Reading interface swaps in a nanobody against a MazG-like protein

The target is the NTP pyrophosphohydrolase MazG putative catalytic core domain-containing protein from Massilimicrobiota sp. An134.

Target sequence: MKARKKDMESKPIYEYIGQPALLEQLGEEACELGQASLKMARYIRSENPTPKTAFDVTKDLVEEVSDVLVCIEELKAAGFINDKTINAMKEIKRTRWYERLGGNENV

Starting nanobody, numbered sequentially along the chain: QVQLQESGGGLVQAGGSLRLSCAASGSVFALLLSGWYRQAPGKQRELLASIFIGGFALYADSVKDRFTISRDNAKNTVYLQINSLKPEDTAVYYCNSVILLRSGRFGEYWGQGTQVTVSS

Structure prediction before any mutation:
């Protein structure tokens, strides 16, 4: 491991742009991820899709997922969220999703 | 320098089976989405099956009961098992992959094609 305690060139992005701009960037990337996700859904439903379409939807999905994940990592660095709270909430949300699908023991 | 190489085609009797392979070589980080297409003379190229890096596979309705796509990530290879072959399956079979290169760039690549001929 490189023990660069003073890794100052990798300061969190919110220190350069501010918390409001970071949140705005996340909002923009989330919209673009929404578009990429919907395009991939249409691709999966399409009959005989073209190789160009396959390339475009795959590239866009990978890029936009990555962009959103970077923004989320910056939110953690900025102190809006932490892993403990988010992981707990994810388990609650996943459980509720299964309940809506009828995957719970109540059936 | 990414190359896709198909193999496994040939002449087979109706009702028979073949296993097609598509091996990727060169500066490949990951095969993000790979697909098998075919083209018969005078017809448009059609997608038969595709498989995402995580193993999610899609099939054209015309072949989903007879064809199986699979992948071996360690070998950067995608397979198409084609069973219960019919004369109408006669075509050149092509693989295509959307590849994340080691450079971080994305590319789309085709193999040269392998002939499948099904005799009655």
């Amino acid at each position: 491991m490189k023990a660069r305690k003073k890794d100052m060139e990798s300061k969190p992005i919110y220190e350069y742009i501010g918390q409001p701009a970071l949140l705005e960037q996340l909002g923009e990337e989330a919209c673009e991820l929404g578009q990429a996700s919907l395009k991939m859904a249409r691709y999966i439903r399409s009959e005989n899709p073209t190789p160009k379409t396959a390339f475009d939807v795959t590239k866009d999905l990978v890029e936009e997922v990555s962009d959103v994940l970077v923004c989320i990592e910056e939110l953690k660095a900025a102190g809006f969220i932490n892993d403990k709270t988010i992981n707990a909430m994810k388990e609650i949300k996943r459980t509720r999703w299964y309940e809506r699908l009828g995957g719970n023991e109540n059936v | 320098q990414v190359q896709l190489q198909e193999s496994g085609g040939g002449l087979v009797q109706a009702g028979g089976s073949l296993r097609l392979s598509c091996a990727a070589s060169g500066s490949v980080f990951a095969l993000l989405l790979s697909g098998w297409y075919r083209q018969a003379p005078g017809k448009q190229r059609e997608l038969l099956a595709s498989i995402f890096i995580g193993g999610f596979a899609l099939y054209a309705d015309s072949v989903k009961d007879r064809f199986t796509i699979s992948r071996d990530n360690a070998k950067n290879t995608v397979y198409l098992q084609i069973n219960s072959l019919k004369p109408e399956d006669t075509a050149v079979y092509y693989c295509n992959s959307v590849i994340l290169l080691r450079s971080g760039r994305f590319g789309e690549y085709w193999g040269q094609g392998t002939q499948v001929t099904v005799s009655s």

Every structure and binding effect described here is inferred by computation; none has been observed in an experiment.

The first mutant is L33V/S50R/F52L/F106N. In the starting binder, L33 (CDR1) packs against the target's Y43, S50 (CDR2) only grazes Y43, F52 (CDR2) covers M40, and F106 (CDR3) lies over F55, K59, V62 and E63. Model output for L33V/S50R/F52L/F106N: severely impaired binding to the target. The model can't place this mutant reliably, so there are no new contacts to read. One plausible factor is N106, which is small and polar where a large aromatic ring met a partly greasy surface. The starting design remains the current lead.

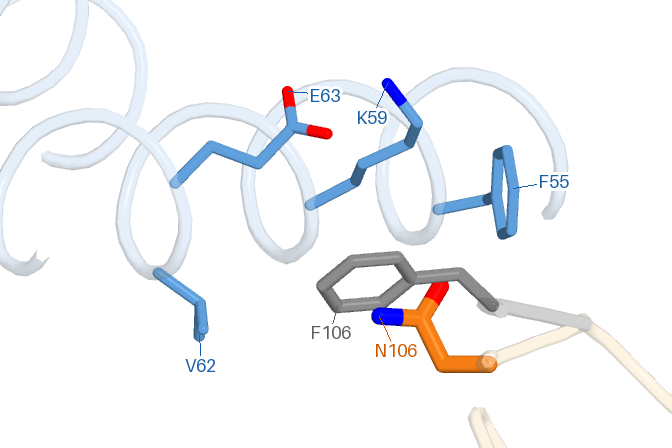
Close-up of F106N laid onto the earlier design's pose, with the old side chain gray, the new one orange and target residues F55, K59, V62 and E63 blue. The close-ups each come from a single predicted structure, whose polar contacts are dashed; the description keeps to bonds found in a majority of the models.

Next is L33R/A57T/I99T/E108D. L33 touches the target's Y43, and E108 (CDR3) touches P51 and F55. A57 (CDR2) and I99 (CDR3) have no steady contact with the target. The L33R/A57T/I99T/E108D change seems to hurt, according to the prediction. R33 gains a hydrogen bond to Y43 and packs on A54, but D108 keeps only F55, and the binder's L32 loses T58. The shorter acid at 108 probably explains the missing P51 contact. The current lead stays put.

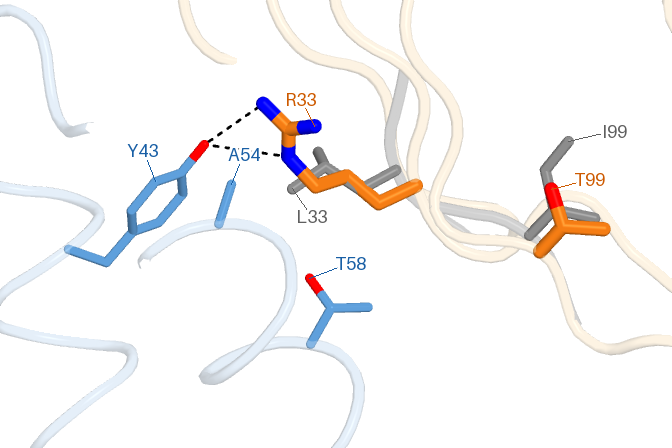
Close-up of L33R and I99T, with target residues Y43, A54 and T58.

S50D/L58I changes two CDR2 positions. S50 just brushes the target's Y43, while L58 packs on I44. As long as S50D/L58I is included, the binder is predicted to outbind the current lead. D50 now hydrogen-bonds to Y43, and I58 still packs on I44. The new polar contact is a likely contributor, though the two swaps aren't separated here. This mutant becomes the current lead, so D50 and I58 carry forward.

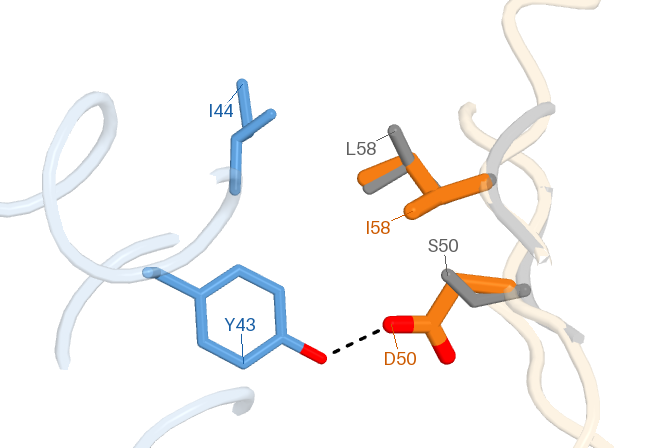
Close-up of L58I and S50D, with target residues Y43 and I44.

I58M/E108W comes next. I58 rests on the target's I44, and E108 on P51 and F55. Model output for I58M/E108W: essentially unaltered binding to the target. M58 reaches Y43 as well as I44, and W108 adds K52 to P51 and F55. Bigger side chains bring more contact here but no predicted gain, and the contacts don't say why. The current lead is unchanged.

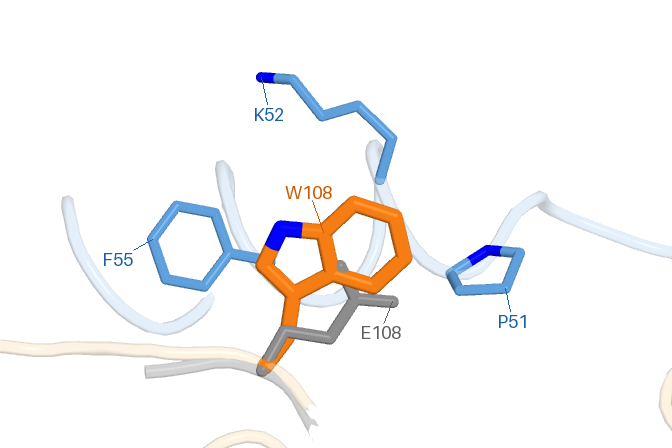
Close-up of E108W, with target residues P51, K52 and F55.

D50E/G107D lengthens one acid and adds another. D50 hydrogen-bonds to the target's Y43, and G107 (CDR3) makes only marginal contact with F55. The D50E/G107D change seems to hurt in the model. E50 keeps the hydrogen bond and also packs on Y43, while D107 still makes only marginal contact. Elsewhere, L33 lets go of Y43 and the backbone of L47 loses its hydrogen bond to N48. The longer acid may crowd its surroundings, but G107D could share the blame. Neither swap is kept.

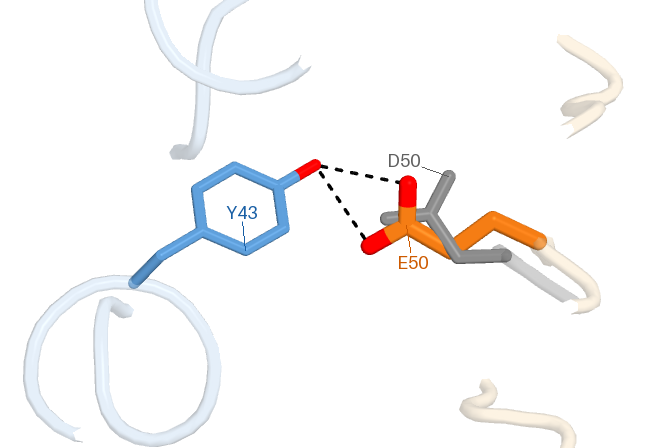
Close-up of D50E, with target residue Y43.

L33F/F56Y/V98K/E108R is a broader mutant. In the current lead, L33 packs on the target's Y43 and A54, F56 (CDR2) on I44, V98 (CDR3) on F55 and T58, and E108 on P51 and F55. As long as L33F/F56Y/V98K/E108R is included, the binder is expected to underperform the current lead by a wide margin. There is no dependable pose, so the new contacts are unknown. Lysine puts a positive charge where a small greasy valine sat, which may be part of the problem. The lead holds.

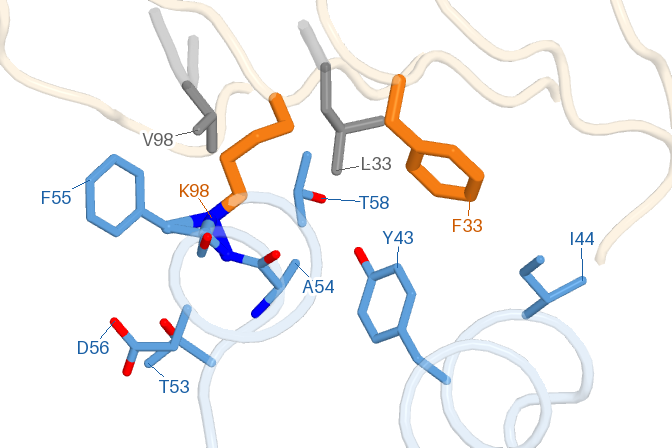
Close-up of V98K and L33F, with nearby target residues including Y43, A54, F55 and T58.

F56I/F106L removes two aromatic rings. F56 packs on the target's I44, and F106 covers F55, K59, V62 and E63. Model output for F56I/F106L: impaired binding to the target. I56 has no steady contact, and L106 keeps only K59. Losing the broad ring at 106 is a reasonable partial explanation, with the loss at 56 alongside it. Both phenylalanines stay in the current lead.

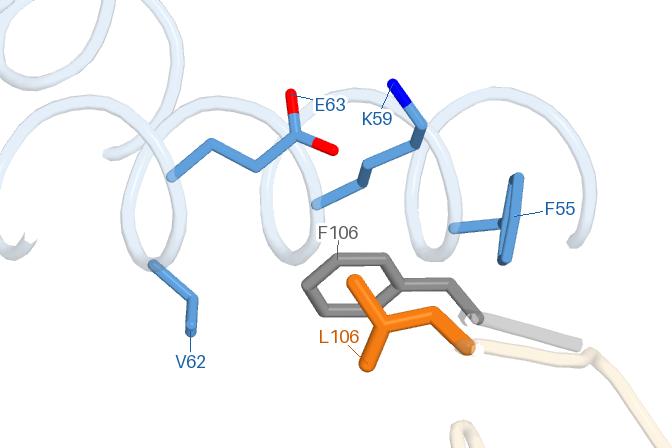
Close-up of F106L, with target residues F55, K59, V62 and E63.

L33V/E108V shortens two side chains. L33 touches the target's Y43 and A54, and E108 touches P51 and F55. The L33V/E108V change seems to hurt, and the predicted loss is large. V33 now touches T58 instead, V108 keeps F55 but not P51, and L47's backbone bond to N48 disappears. Valine is smaller than either residue it replaces, so reduced reach is the likely theme. The lead is still the S50D/L58I mutant.

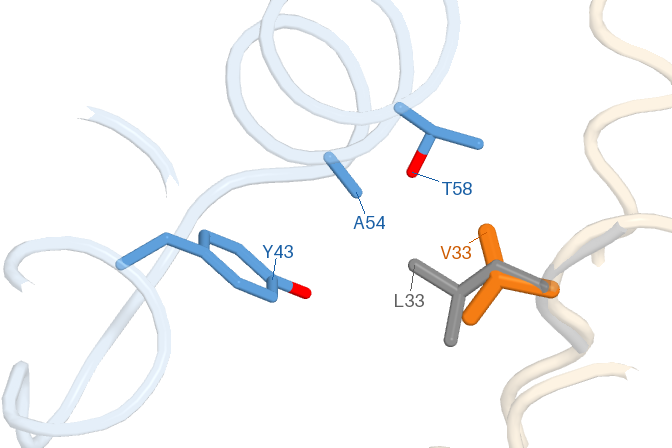
Close-up of L33V, with target residues Y43, A54 and T58.

L32V/I58Y pairs a CDR1 swap with a CDR2 swap. L32 packs on the target's T58, and I58 on I44. As long as L32V/I58Y is included, the binder is predicted to fall far short of the current lead. V32 still packs on T58, but Y58 has no steady target contact. Tyrosine is probably too bulky or too polar for the spot next to I44, although L32V can't be cleared. Neither swap is carried forward.

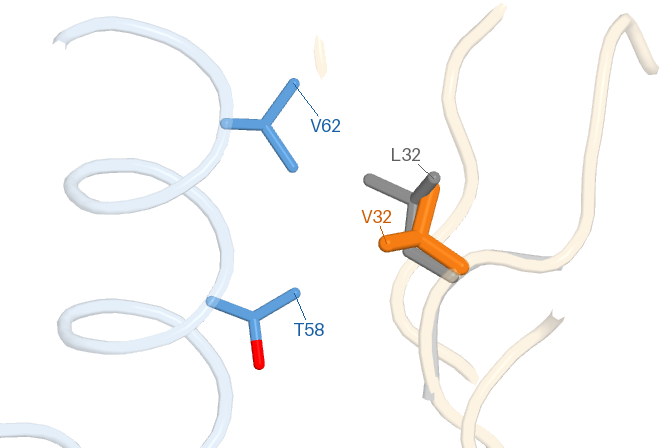
Close-up of L32V, with target residues T58 and V62.

L32A/D50V/V98A/F106I trims four contact residues. L32 packs on the target's T58, D50 hydrogen-bonds to Y43, V98 packs on F55 and T58, and F106 covers F55, K59, V62 and E63. Model output for L32A/D50V/V98A/F106I: heavily impaired binding to the target. A32 and V50 are left with marginal contacts, A98 keeps only F55, and I106 only V62. L33 moves from Y43 to T58, and L47's backbone bond to N48 is gone. Smaller side chains and a missing acid likely add up, with no way to rank them. The current lead stands.

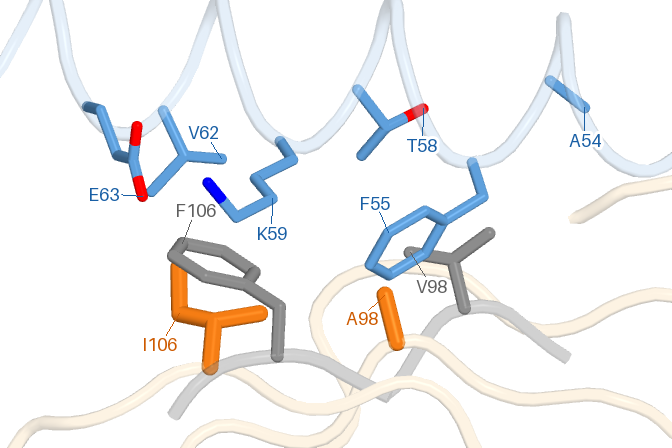
Close-up of F106I and V98A, with target residues A54, F55, T58, K59, V62 and E63.

F106H/E108Y changes two CDR3 positions. F106 covers the target's F55, K59, V62 and E63, and E108 packs on P51 and F55. The F106H/E108Y change seems to hurt badly, by the model's ranking. H106 keeps F55 and K59 but loses V62 and E63, while Y108 loses P51. Histidine is smaller and more polar than phenylalanine, which may suit this patch less well. The lead doesn't change.

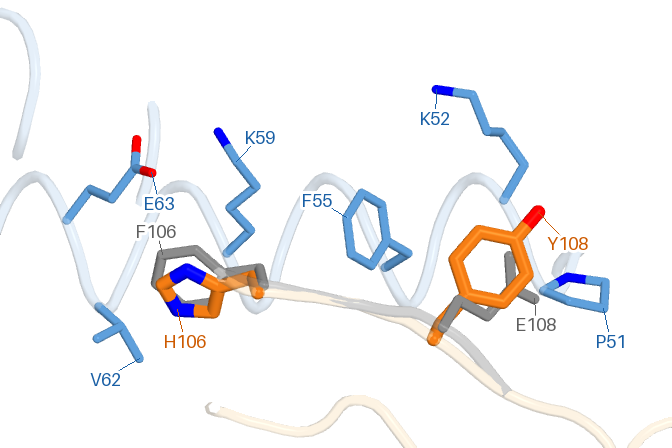
Close-up of F106H and E108Y, with target residues including P51, F55, K59, V62 and E63.

L33N/F52I/F56I/G107I spreads over three loops. L33 packs on the target's Y43 and A54, F52 on M40, and F56 on I44, while G107 has only a slight contact with F55. As long as L33N/F52I/F56I/G107I is included, the binder is expected to underperform the current lead. N33 hydrogen-bonds to T58 and packs on it, I52 moves to Y43 and I44, I56 keeps I44, and I107 is still marginal. I58 gains Y43, but L47's backbone bond to N48 is lost. Polar asparagine in place of leucine may cost more than its new bond returns. These swaps are dropped.

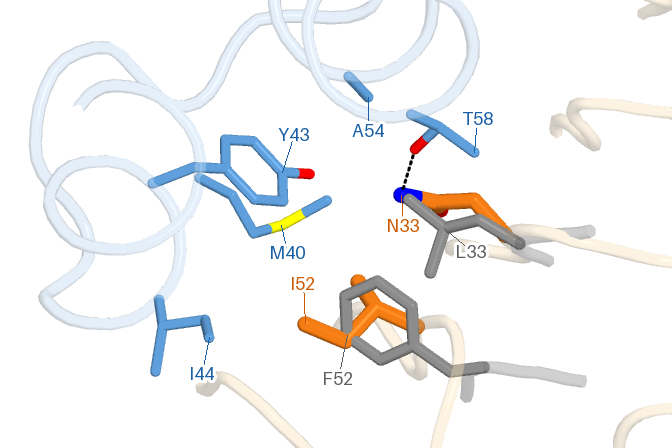
Close-up of L33N and F52I, with target residues M40, Y43, I44, A54 and T58.

L33E/F106Y combines a new charge with a new hydroxyl. L33 packs on the target's Y43 and A54, and F106 on F55, K59, V62 and E63. Model output for L33E/F106Y: strongly impaired binding to the target. Y106 keeps all four contacts and adds a hydrogen bond to E63, but E33 touches only T58. F52 gains Y43, and L47 again loses its backbone bond to N48. The charge at 33, replacing a greasy leucine, is the likelier culprit. The current lead keeps L33 and F106.

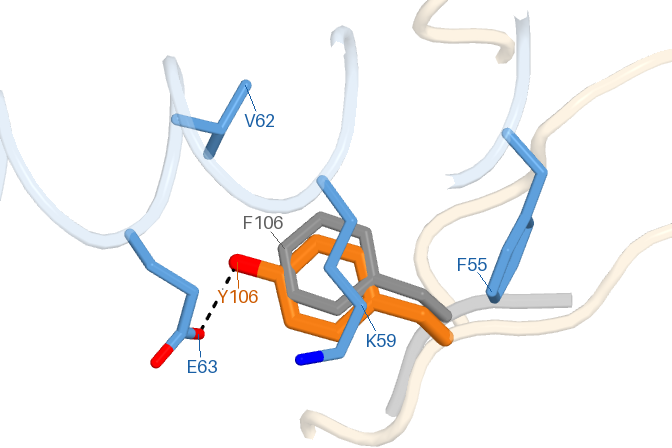
Close-up of F106Y, with target residues F55, K59, V62 and E63.

V28I/R105E/F106Y/E108L mixes distant and contacting positions. V28 (CDR1) and R105 (CDR3) have no steady target contact, F106 covers the target's F55, K59, V62 and E63, and E108 packs on P51 and F55. The V28I/R105E/F106Y/E108L change seems to help, as the model sees it. Y106 keeps its packing and hydrogen-bonds to E63, L108 still packs on P51 and F55, and positions 28 and 105 remain out of contact. The added bond and a nonpolar residue beside P51 and F55 are plausible reasons, but credit can't be divided. All four swaps enter the new current lead.

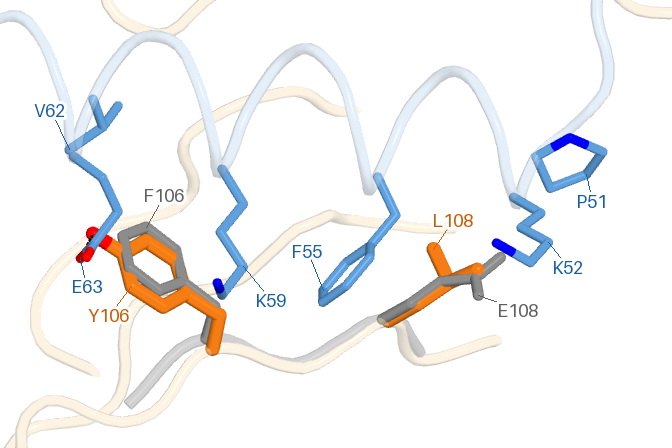
Close-up of F106Y and E108L, with target residues including P51, F55, K59, V62 and E63.

L33F/F52L is tried on this lead. L33 now packs on the target's A54, and F52 on M40. As long as L33F/F52L is included, the binder is predicted to underperform the current lead. F33 touches Y43, A54 and T58, and D50 also packs on Y43, but L52 has no steady contact and L47's backbone bond to N48 is lost. The smaller, non-aromatic leucine probably gives up the M40 contact. L33 and F52 stay.

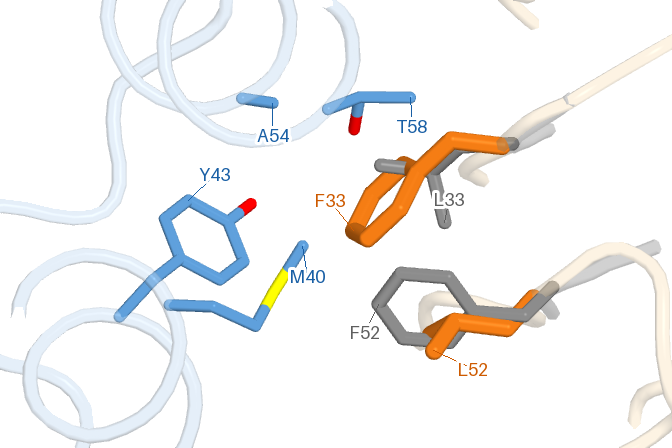
Close-up of L33F and F52L, with target residues M40, Y43, A54 and T58.

A57T/G104R alters one CDR2 and one CDR3 position, neither with steady target contact. Model output for A57T/G104R: improved binding to the target. T57 and R104 don't make steady contact either, so the interface doesn't explain the gain. Both swaps carry forward in the new current lead.

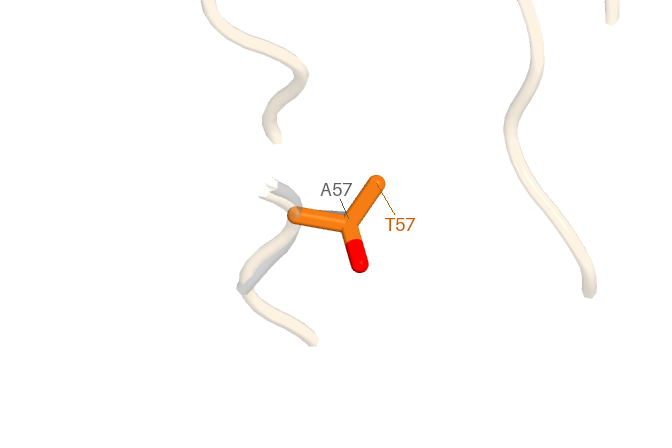
Close-up of A57T, with no target residue close enough to be drawn.

Y106F/L108E puts back the starting residues at two CDR3 positions. Y106 packs on the target's F55, K59, V62 and E63 and hydrogen-bonds to E63, while L108 packs on P51 and F55. The Y106F/L108E change seems to hurt, again as a prediction. F106 keeps the packing but not the bond, and E108 still touches P51 and F55. L33 and D50 gain packing on Y43, yet R45 loses its P51 contact, and the backbones of R45 and L47 lose their bonds to N48. The missing hydroxyl is a likely factor, so Y106 and L108 look worth keeping as a pair.

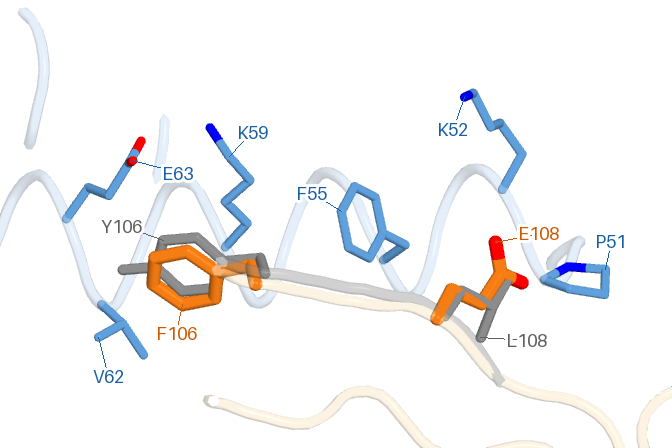
Close-up of Y106F and L108E, with target residues including P51, F55, K59, V62 and E63.

The overall best is therefore the A57T/G104R mutant, predicted to bind far better than the starting design. It carries V28I, S50D, A57T, L58I, G104R, R105E, F106Y and E108L.

Final sequence: QVQLQESGGGLVQAGGSLRLSCAASGSIFALLLSGWYRQAPGKQRELLADIFIGGFTIYADSVKDRFTISRDNAKNTVYLQINSLKPEDTAVYYCNSVILLRSREYGLYWGQGTQVTVSS

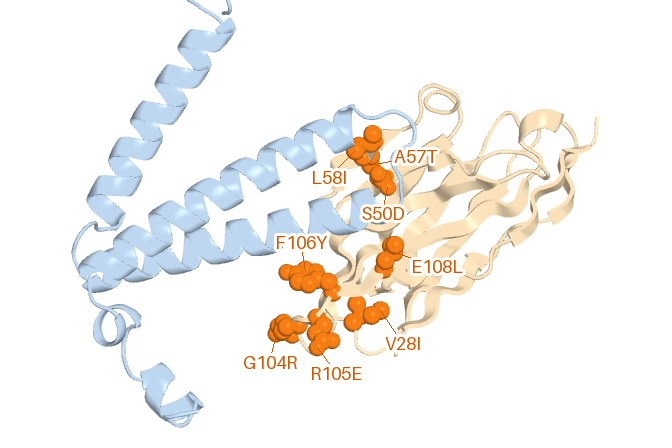
The whole final complex, target pale blue and binder pale orange, with side chains that differ from the start as orange spheres.

What the predictions favor is a mostly greasy binder surface with a few well-placed polar contacts. At 106, keep a large aromatic over the target's F55, K59, V62 and E63; tyrosine adds a bond to E63, while N, L, I and H all appear in weaker mutants. At 108, leucine suits P51 and F55, and tryptophan roughly holds level alongside I58M, but D, R, V and Y all sit in losing combinations. At 50, aspartate bonds to Y43; R, E and V come with losses.

Leave L33 alone: V, R, F, N and E all fall behind there, though always alongside other swaps. L32 and V98 near T58, F52 on M40 and F56 on I44 also look best kept, with the same caveat. At 58, isoleucine works against I44, methionine seems tolerated, and tyrosine looks risky. Protect the framework too: Y37 and W110 pack on P51, L47 packs on P49, and the backbones of R45 and L47 bond to N48. The L47 bond vanishes in many of the weaker mutants. Above all, avoid charge at 33 or 98 and small or polar replacements at 106, and don't expect extra contacts alone to improve the predicted binding.